# Fitting a minibinder to an XRE-family regulator

How can one small protein satisfy a surface that mixes hydrocarbon with charge? Nonpolar side chains favor burial, while charged groups and backbone carbonyls need partners once water is displaced. That is the problem posed by this site on a putative XRE-family transcriptional regulator from Actinomycetes, of which the sequence may be one domain.

Target: MADSDGGMPDLAERLDHLFRTVPRPGGRGLWSNEQASVELARQGTPMSAAYLSQLRNGKRDNPSARHLNALASLFAVPISYFFDSDTADKINNDLRLLSAIRDSDVQAIALRAHGLSPDGLASVKGIIDHIRKVEQLPDEGDPTDDVDQDPPSRPE

The starting binder has 92 residues and meets the target with three helices.

Starting binder: SEEEEDEDEEEDEEEEEEEEEEEREKNKKEEKIEERVLGGPGGEKFEELAKSLYPIFYEALKDYLEGSPYAPFVLPRFERFIYSIAFDILAQ

Folding the sequences together gives this model.
Amino acid sequence: MADSDGGMPDLAERLDHLFRTVPRPGGRGLWSNEQASVELARQGTPMSAAYLSQLRNGKRDNPSARHLNALASLFAVPISYFFDSDTADKINNDLRLLSAIRDSDVQAIALRAHGLSPDGLASVKGIIDHIRKVEQLPDEGDPTDDVDQDPPSRPE
Amino acid sequence: SEEEEDEDEEEDEEEEEEEEEEEREKNKKEEKIEERVLGGPGGEKFEELAKSLYPIFYEALKDYLEGSPYAPFVLPRFERFIYSIAFDILAQ
Repeated sequence: MADSDGGMPDLAERLDHLFRTVPRPGGRGLWSNEQASVELARQGTPMSAAYLSQLRNGKRDNPSARHLNALASLFAVPISYFFDSDTADKINNDLRLLSAIRDSDVQAIALRAHGLSPDGLASVKGIIDHIRKVEQLPDEGDPTDDVDQDPPSRPE
Repeated sequence: SEEEEDEDEEEDEEEEEEEEEEEREKNKKEEKIEERVLGGPGGEKFEELAKSLYPIFYEALKDYLEGSPYAPFVLPRFERFIYSIAFDILAQ
């Protein structure tokens, strides 16, 4: 992967990870190479979709500092993401968490249920259990305890 | 001897063309959904949903969001995340 040791090992891997994990502004999904190319051109730093593909695949490994700045801005990461492994690791952990939550229909349903009364939550659980029986899915048990949404009551 | 590999190269080019066409069709489908969710009355529902989700997720992730040393970059990404969840809900 990184056959050049000119200060950005793993550039292709880090850039590709950003494309696969950071949504576009306004939440309209992930960037395609063409969507990124259009936005980069609009922001004043044109980069073709083919060039972005080559950077992500490692066929190109020497973007200019101006290109790196524009890419960092596109994904809302500091430019050090491309240079510093501690920065990259911390940001990638953040992205892994957010991506897992974003991709989960179960978590989206759970979030819609968040803040319901205990009676409301019981009703939702009953509906889900019914649908699971209709679909012949196994009984799930209770791996989720009541989520403690509020801290304990304040002392006076 | 070295030029008898044209058949393998042609096969690779055919696979790349298939991947490009599949990607193009996927992008077209995504654009139709995007217009339905974000256009006109859909856009108002989308914004309302995103705004209702924001405090719920903020509280669930509060320790992470407020403890991050990269706060100027974390909050914009968090906002995109909330909007992407709202989009996915309405795109269903």

None of these binders has been made or assayed, so every structure and outcome is a prediction. Each mutant is built from the best design so far and compared with it.

## 1. Positions 20 and 27

What happens on changing binder glutamate 20 to leucine and asparagine 27 to aspartate?

Result: A predicted gain, and both replacements stay. In helix 1, Glu20 has no stable partner, whereas Leu20 rests against target Asn33, Ala49 and Ala50. Asn27 only grazes target Ser32, but Asp27 hydrogen-bonds to it and to target Gln35. Nonpolar packing and new polar bonds could each contribute.

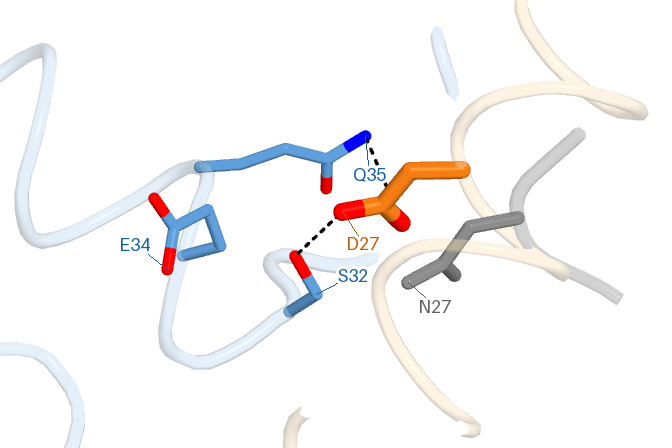
Asparagine 27 to aspartate beside target Ser32, Glu34 and Gln35, with the old side chain gray, the new one orange and target residues blue. Dashes in these pictures mark polar contacts in a single prediction; a bond that most other predictions lack is treated as absent in the text.

## 2. Positions 23 and 84

How does the binder fare with glutamate 23 to lysine and serine 84 to histidine?

Result: It is far inferior by the score. Glu23, in helix 1, hydrogen-bonds to target Asn33 and the backbone of Asn33 and Glu34. Lysine cannot accept such bonds and hardly reaches this patch. In helix 3, His84 gains a hydrogen bond to target Arg102, apparently too little to compensate.

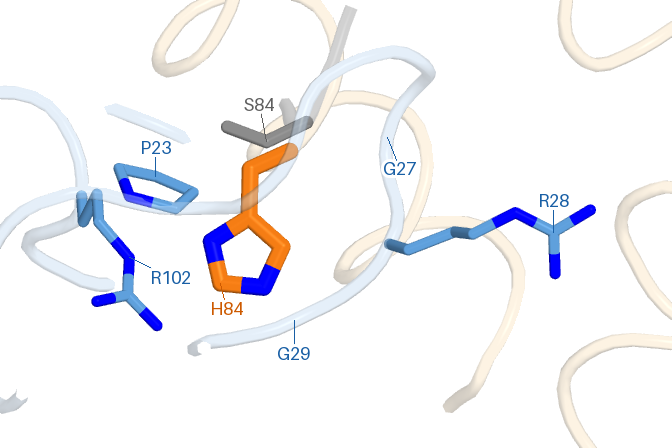
Serine 84 to histidine near target Pro23, Gly27, Gly29 and Arg102.

## 3. Positions 23, 34 and 64

What follows from glutamate 23 to glutamine, glutamate 34 to proline and tyrosine 64 to arginine?

Result: The predicted loss is large, and the mutant cannot be placed reliably on the target. At stake are the hydrogen bonds of binder Glu23, the salt bridges from binder Glu34 to target Arg24 and Arg28, and binder Tyr64's bond to target Asp94. Proline may also distort helix 1, but the causes cannot be separated.

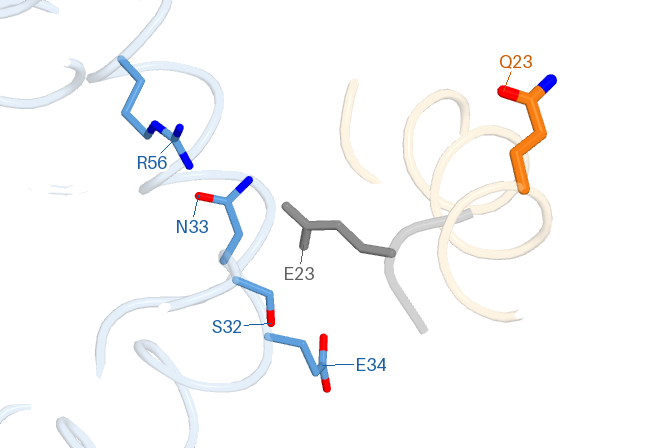
Glutamate 23 to glutamine, with the mutant laid onto the earlier pose near target Ser32, Asn33, Glu34 and Arg56.

## 4. Positions 20 and 80

What about leucine 20 to serine with arginine 80 to tyrosine?

Result: This mutant is predicted to bind much more weakly. Ser20 loses the leucine's packing. In helix 3, Tyr80 still lies along target Pro23, Arg24 and Pro25, but lacks arginine's hydrogen bonds to the backbone of target Pro23 and Leu74. A ring seems able to cover this loop without satisfying its carbonyls.

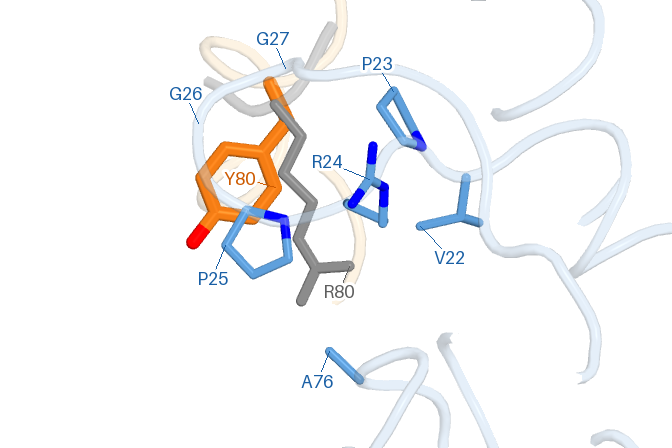
Arginine 80 to tyrosine beside target Val22 through Gly27 and Ala76.

## 5. Positions 69 and 74

Where do proline 69 to glutamate and valine 74 to leucine lead?

Result: To a large predicted gain, and both are carried forward. In the loop before helix 3, Pro69 only brushes target Lys90, while Glu69 forms a salt bridge with it. The longer Leu74 settles against target Asp94, which valine scarcely reaches. Binder Phe81 also shifts from target Ile101 toward Pro23, Leu95 and Ser99, so the benefit may extend beyond the replaced positions.

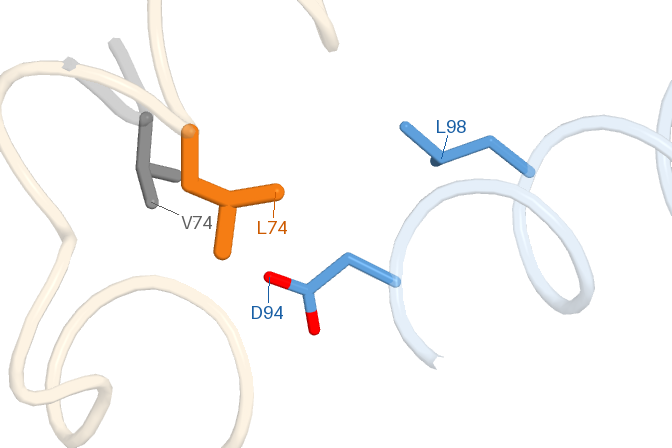
Valine 74 to leucine near target Asp94 and Leu98.

## 6. Positions 56, 73 and 77

Do isoleucine 56 to valine, phenylalanine 73 to glutamine and arginine 77 to leucine help or hurt?

Result: Together they are expected to hurt. The shorter Val56, in helix 2, loses target Ala113 and Leu121. In helix 3, Gln73 keeps target Ala76 and Pro78 but loses Val77. Binder Leu77 exchanges a salt bridge to target Asp94 and a backbone bond to Ala76 for packing on Leu95. No one replacement can be blamed.

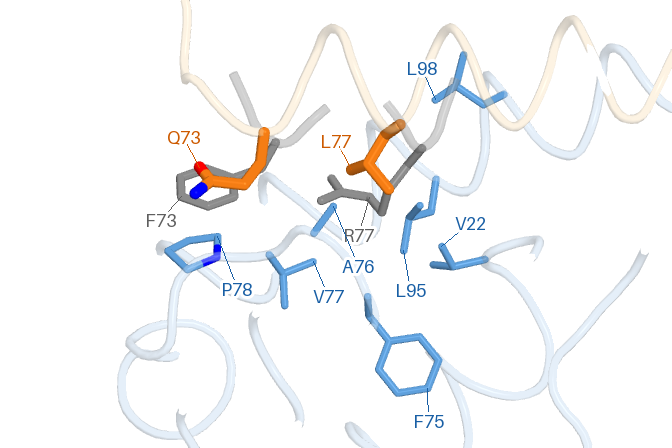
Arginine 77 to leucine and phenylalanine 73 to glutamine near target Val22, Ala76, Val77, Pro78 and Leu95.

## 7. Positions 52 and 73

What if serine 52 to lysine accompanies phenylalanine 73 to glutamine?

Result: The pair underperforms in silico. Lys52, in helix 2, reaches target Leu116, and Gln73 touches the same target Ala76, Val77 and Pro78 as phenylalanine. The contacts do not readily explain the loss, though an amide may suit this nonpolar patch less well than a ring.

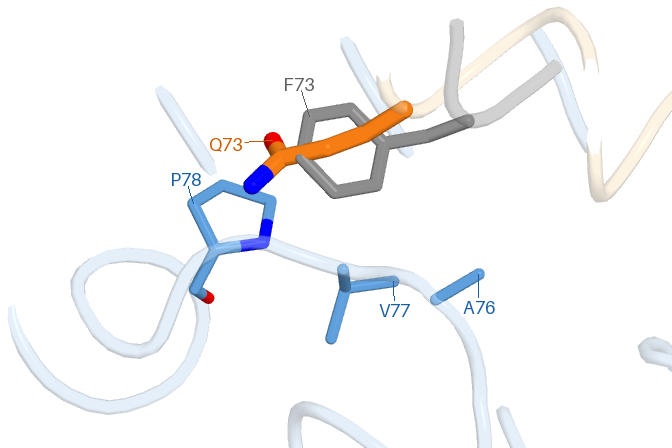
Phenylalanine 73 to glutamine against target Ala76, Val77 and Pro78.

## 8. Positions 23 and 85

How do glutamate 23 to asparagine and isoleucine 85 to arginine compare?

Result: They are inferior by the score. The shorter, neutral Asn23 holds none of glutamate's contacts. In helix 3, Arg85 keeps isoleucine's packing on target Ile101 and Arg102 and bonds to the latter's backbone, but loses target Gln107. Binder Glu16 also loses its hydrogen bonds, suggesting that helix 1 loosens.

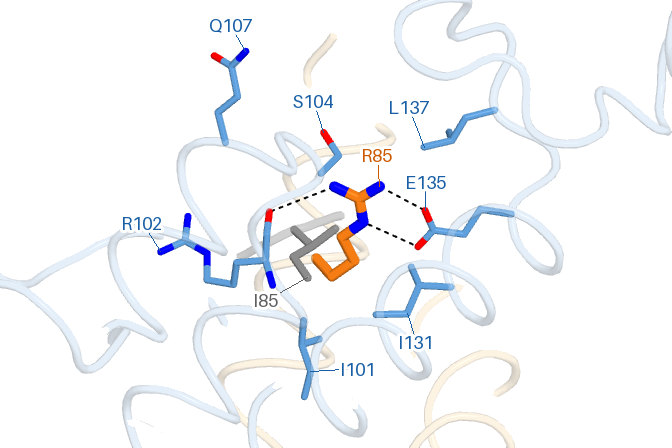
Isoleucine 85 to arginine near target Ile101, Arg102 and Gln107.

## 9. Positions 70 and 73

What comes of tyrosine 70 to histidine with phenylalanine 73 to glutamine?

Result: Weaker binding is predicted. The loop residue Tyr70 packs against target Pro78, Thr87 and Lys90 and hydrogen-bonds to Thr87. His70 trades all this for a bond to target Asp94. Gln73 bonds to the backbone of target Val77 but leaves Pro78, and binder Glu69 loses its salt bridge. The new polar bonds seem a poor substitute for aromatic packing.

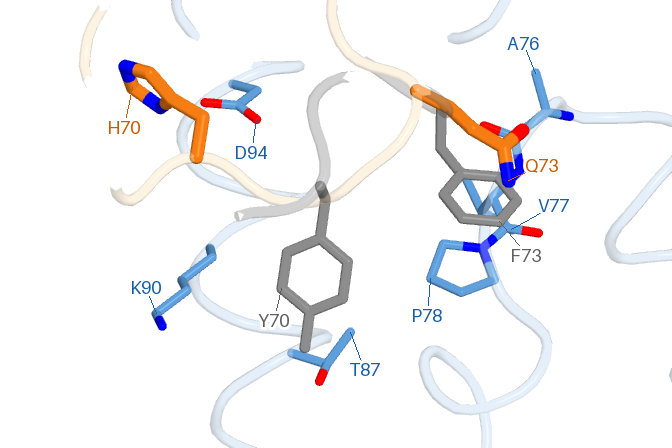
Phenylalanine 73 to glutamine and tyrosine 70 to histidine near target Ala76, Pro78, Thr87, Lys90 and Asp94.

## 10. Positions 20 and 61

What is the effect of leucine 20 to tyrosine and leucine 61 to histidine?

Result: The mutant underperforms in silico. Tyr20 finds no lasting contact, perhaps because it fits the target's alanine patch poorly. His61, in helix 2, meets target Ile101 more fully than leucine does, but the pose shifts and binder Arg24 loses its salt bridge to target Glu34.

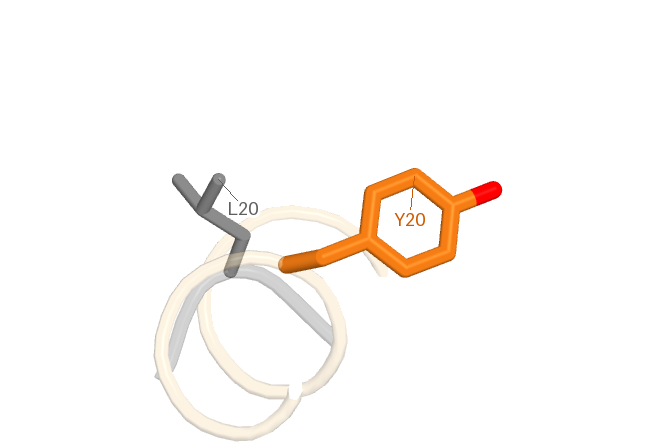
Leucine 20 to tyrosine, with the old binder laid onto the new pose and no target residue close enough to draw.

## 11. Positions 23 and 59

And glutamate 23 to arginine with glutamate 59 to alanine?

Result: These are expected to hurt badly. Arg23, a hydrogen-bond donor like lysine, loses the hold on target Ser32 and Asn33. In helix 2, Ala59 gives up glutamate's contact with target Lys125. Binder Asp12 also parts from target Lys59, so two helices appear weakened at once.

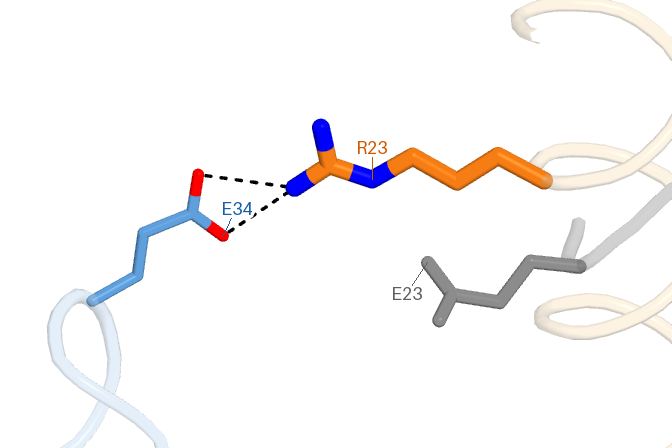
Glutamate 23 to arginine near target Glu34, with the old binder laid onto the new pose.

## 12. Positions 53 and 60

How does helix 2 respond to leucine 53 to tyrosine and alanine 60 to aspartate?

Result: With a large predicted loss. Tyr53 abandons leucine's packing on target Ala110, and Asp60 forms no salt bridge with target Lys125, which alanine grazes. Binder Ile56 and Phe57 lose target Leu121 and Val106, respectively. Added bulk or charge probably unseats this largely nonpolar face.

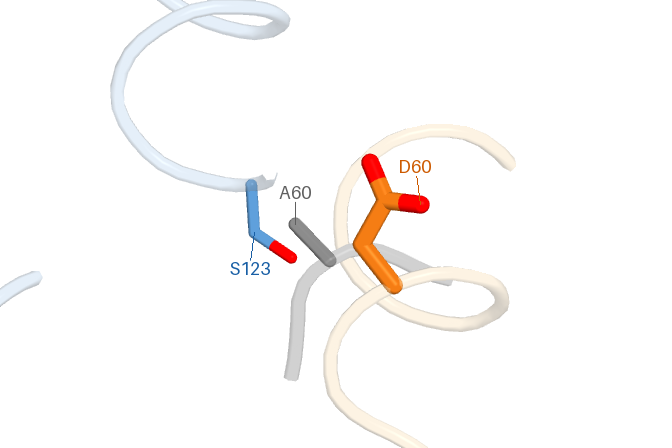
Alanine 60 to aspartate near target Ser123, with the old binder laid onto the new pose.

## 13. Positions 23 and 24

What do glutamate 23 to histidine and arginine 24 to lysine do?

Result: The mutant is inferior by the score. His23 loses the bonds to target Asn33. Lys24 retains the positive charge but not the salt bridge to target Glu34, which may need arginine's reach and broad tip.

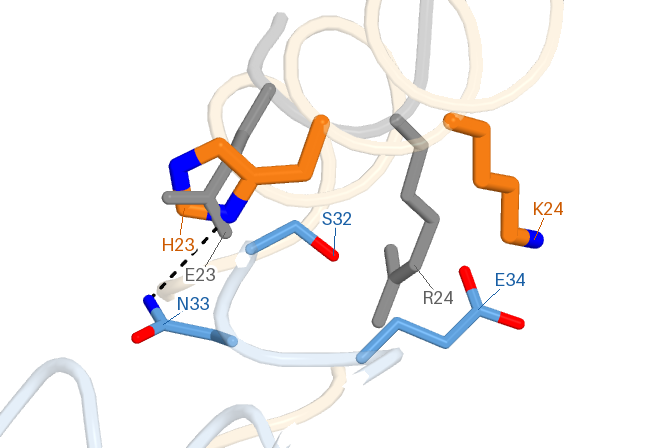
Glutamate 23 to histidine and arginine 24 to lysine near target Ser32, Asn33 and Glu34.

## 14. Positions 20 and 69

What happens with leucine 20 to glutamate and glutamate 69 to proline, both returns to the starting residue?

Result: A predicted loss. Glu20 leaves the target's alanine patch, and Pro69 cannot pair with target Lys90. Since binder Asp27 and Leu74 remain, at least one of Leu20 and Glu69 appears useful in its own right.

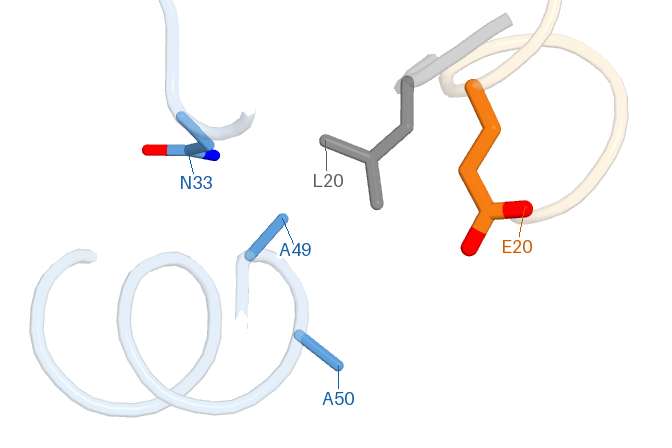
Leucine 20 to glutamate near target Asn33, Ala49 and Ala50.

## 15. Positions 12, 46 and 56

How much do aspartate 12 to glutamate, phenylalanine 46 to leucine and isoleucine 56 to valine matter?

Result: The mutant is predicted to bind more weakly. Glu12, in helix 1, keeps the salt bridge to target Lys59 but loses aspartate's packing there. Leu46, like phenylalanine, merely skims target Gly26. Val56 withdraws from target Ala113 and Leu121, suggesting again that isoleucine's extra carbon is useful.

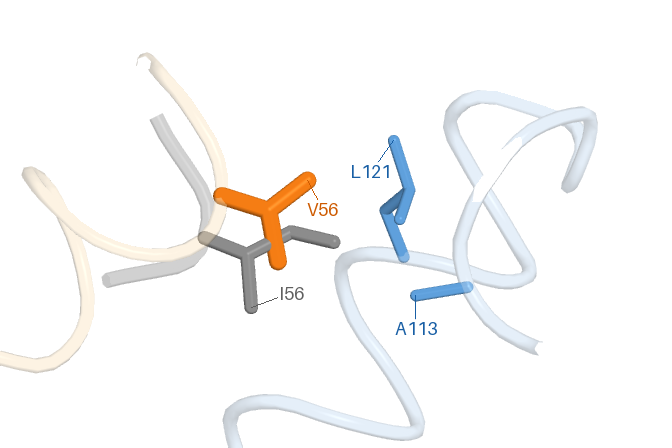
Isoleucine 56 to valine beside target Ala113 and Leu121.

## 16. Positions 16, 52 and 77

What of glutamate 16 to leucine, serine 52 to lysine and arginine 77 to leucine?

Result: The mutant outperforms the best design so far in silico, and all three are kept. Glu16 bonds to target Ser53, Asn57 and Lys59, whereas Leu16 packs on target Ala50 and Gln54, extending the nonpolar contact beside binder Leu20. Lys52 has no steady partner. Leu77 again trades arginine's polar bonds for target Leu95. Lys52 and Leu77 each appear in an earlier losing mutant, which makes Leu16 a plausible source of the gain, though it is never tested alone.

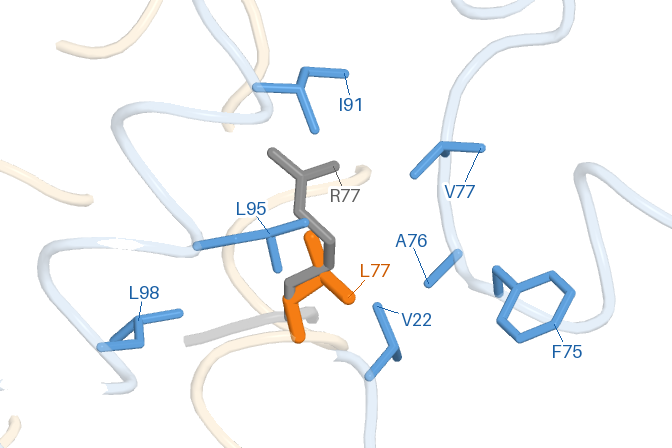
Arginine 77 to leucine among target Val22, Ala76, Ile91, Leu95 and Leu98.

## 17. Positions 60 and 64

What changes with alanine 60 to asparagine and tyrosine 64 to arginine?

Result: The score is essentially unchanged, and the best design so far stands. Asn60 loses alanine's packing on target Lys125. Arg64, in helix 2, swaps tyrosine's hydrogen bond to target Asp94 for a salt bridge and keeps target Leu97, but loses Arg132. The new charge pair may just offset the lost packing.

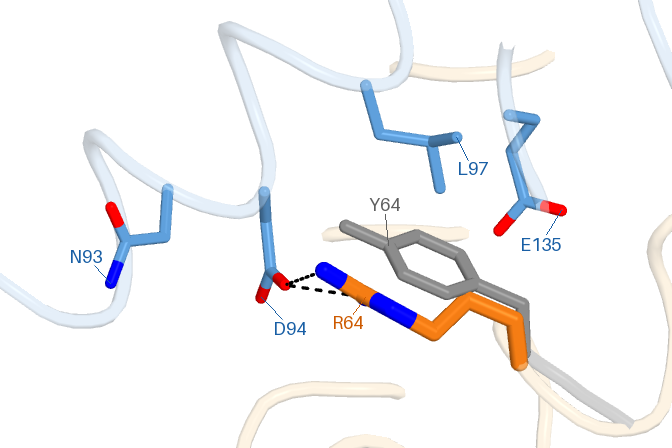
Tyrosine 64 to arginine near target Asp94 and Leu97, with the old binder laid onto the new pose.

## What this target wants

The best design overall is mutant 16, with Leu16, Leu20, Asp27, Lys52, Glu69, Leu74 and Leu77. It is far superior to the starting binder by the score, and its interface is predicted with confidence.

Final binder: SEEEEDEDEEEDEEELEEELEEEREKDKKEEKIEERVLGGPGGEKFEELAKKLYPIFYEALKDYLEGSEYAPFLLPLFERFIYSIAFDILAQ

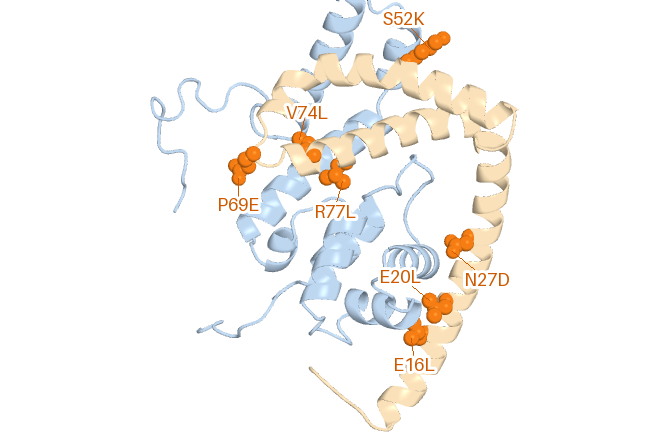
The final complex, with the target pale blue, the binder pale orange and side chains that differ from the start as orange spheres.

Because replacements come in groups, advice on single positions is inference. In helix 1, the predictions favor leucines at 16 and 20 over the target's alanine patch, with Glu23 and Asp27 accepting hydrogen bonds around target Ser32 and Asn33. Binder Asp12 pairs with target Lys59, and binder Glu30 and Glu34 with target Arg24.

In helix 2, they favor a nonpolar face of Leu53, Ile56, Phe57, Ala60 and Leu61, followed by a hydrogen-bond donor at 64 for target Asp94. The loop offers Glu69 to target Lys90, and the rings of binder Tyr70 and Phe73 flank target Pro78. Helix 3 packs through Leu74, Leu77, Phe81 and Ile85, while Arg80 bonds to the target backbone and Asp88 pairs with target Arg102.

The predictions disfavor every tried substitute for binder Glu23 or Leu20, along with shortening Ile56 and making Phe73 polar. They also warn against proline at 34, tyrosine at 80, and bulk at 53 combined with charge at 60. Overall, they favor well-fitted hydrocarbon on the target's nonpolar patches and polar groups that can reach a specific partner.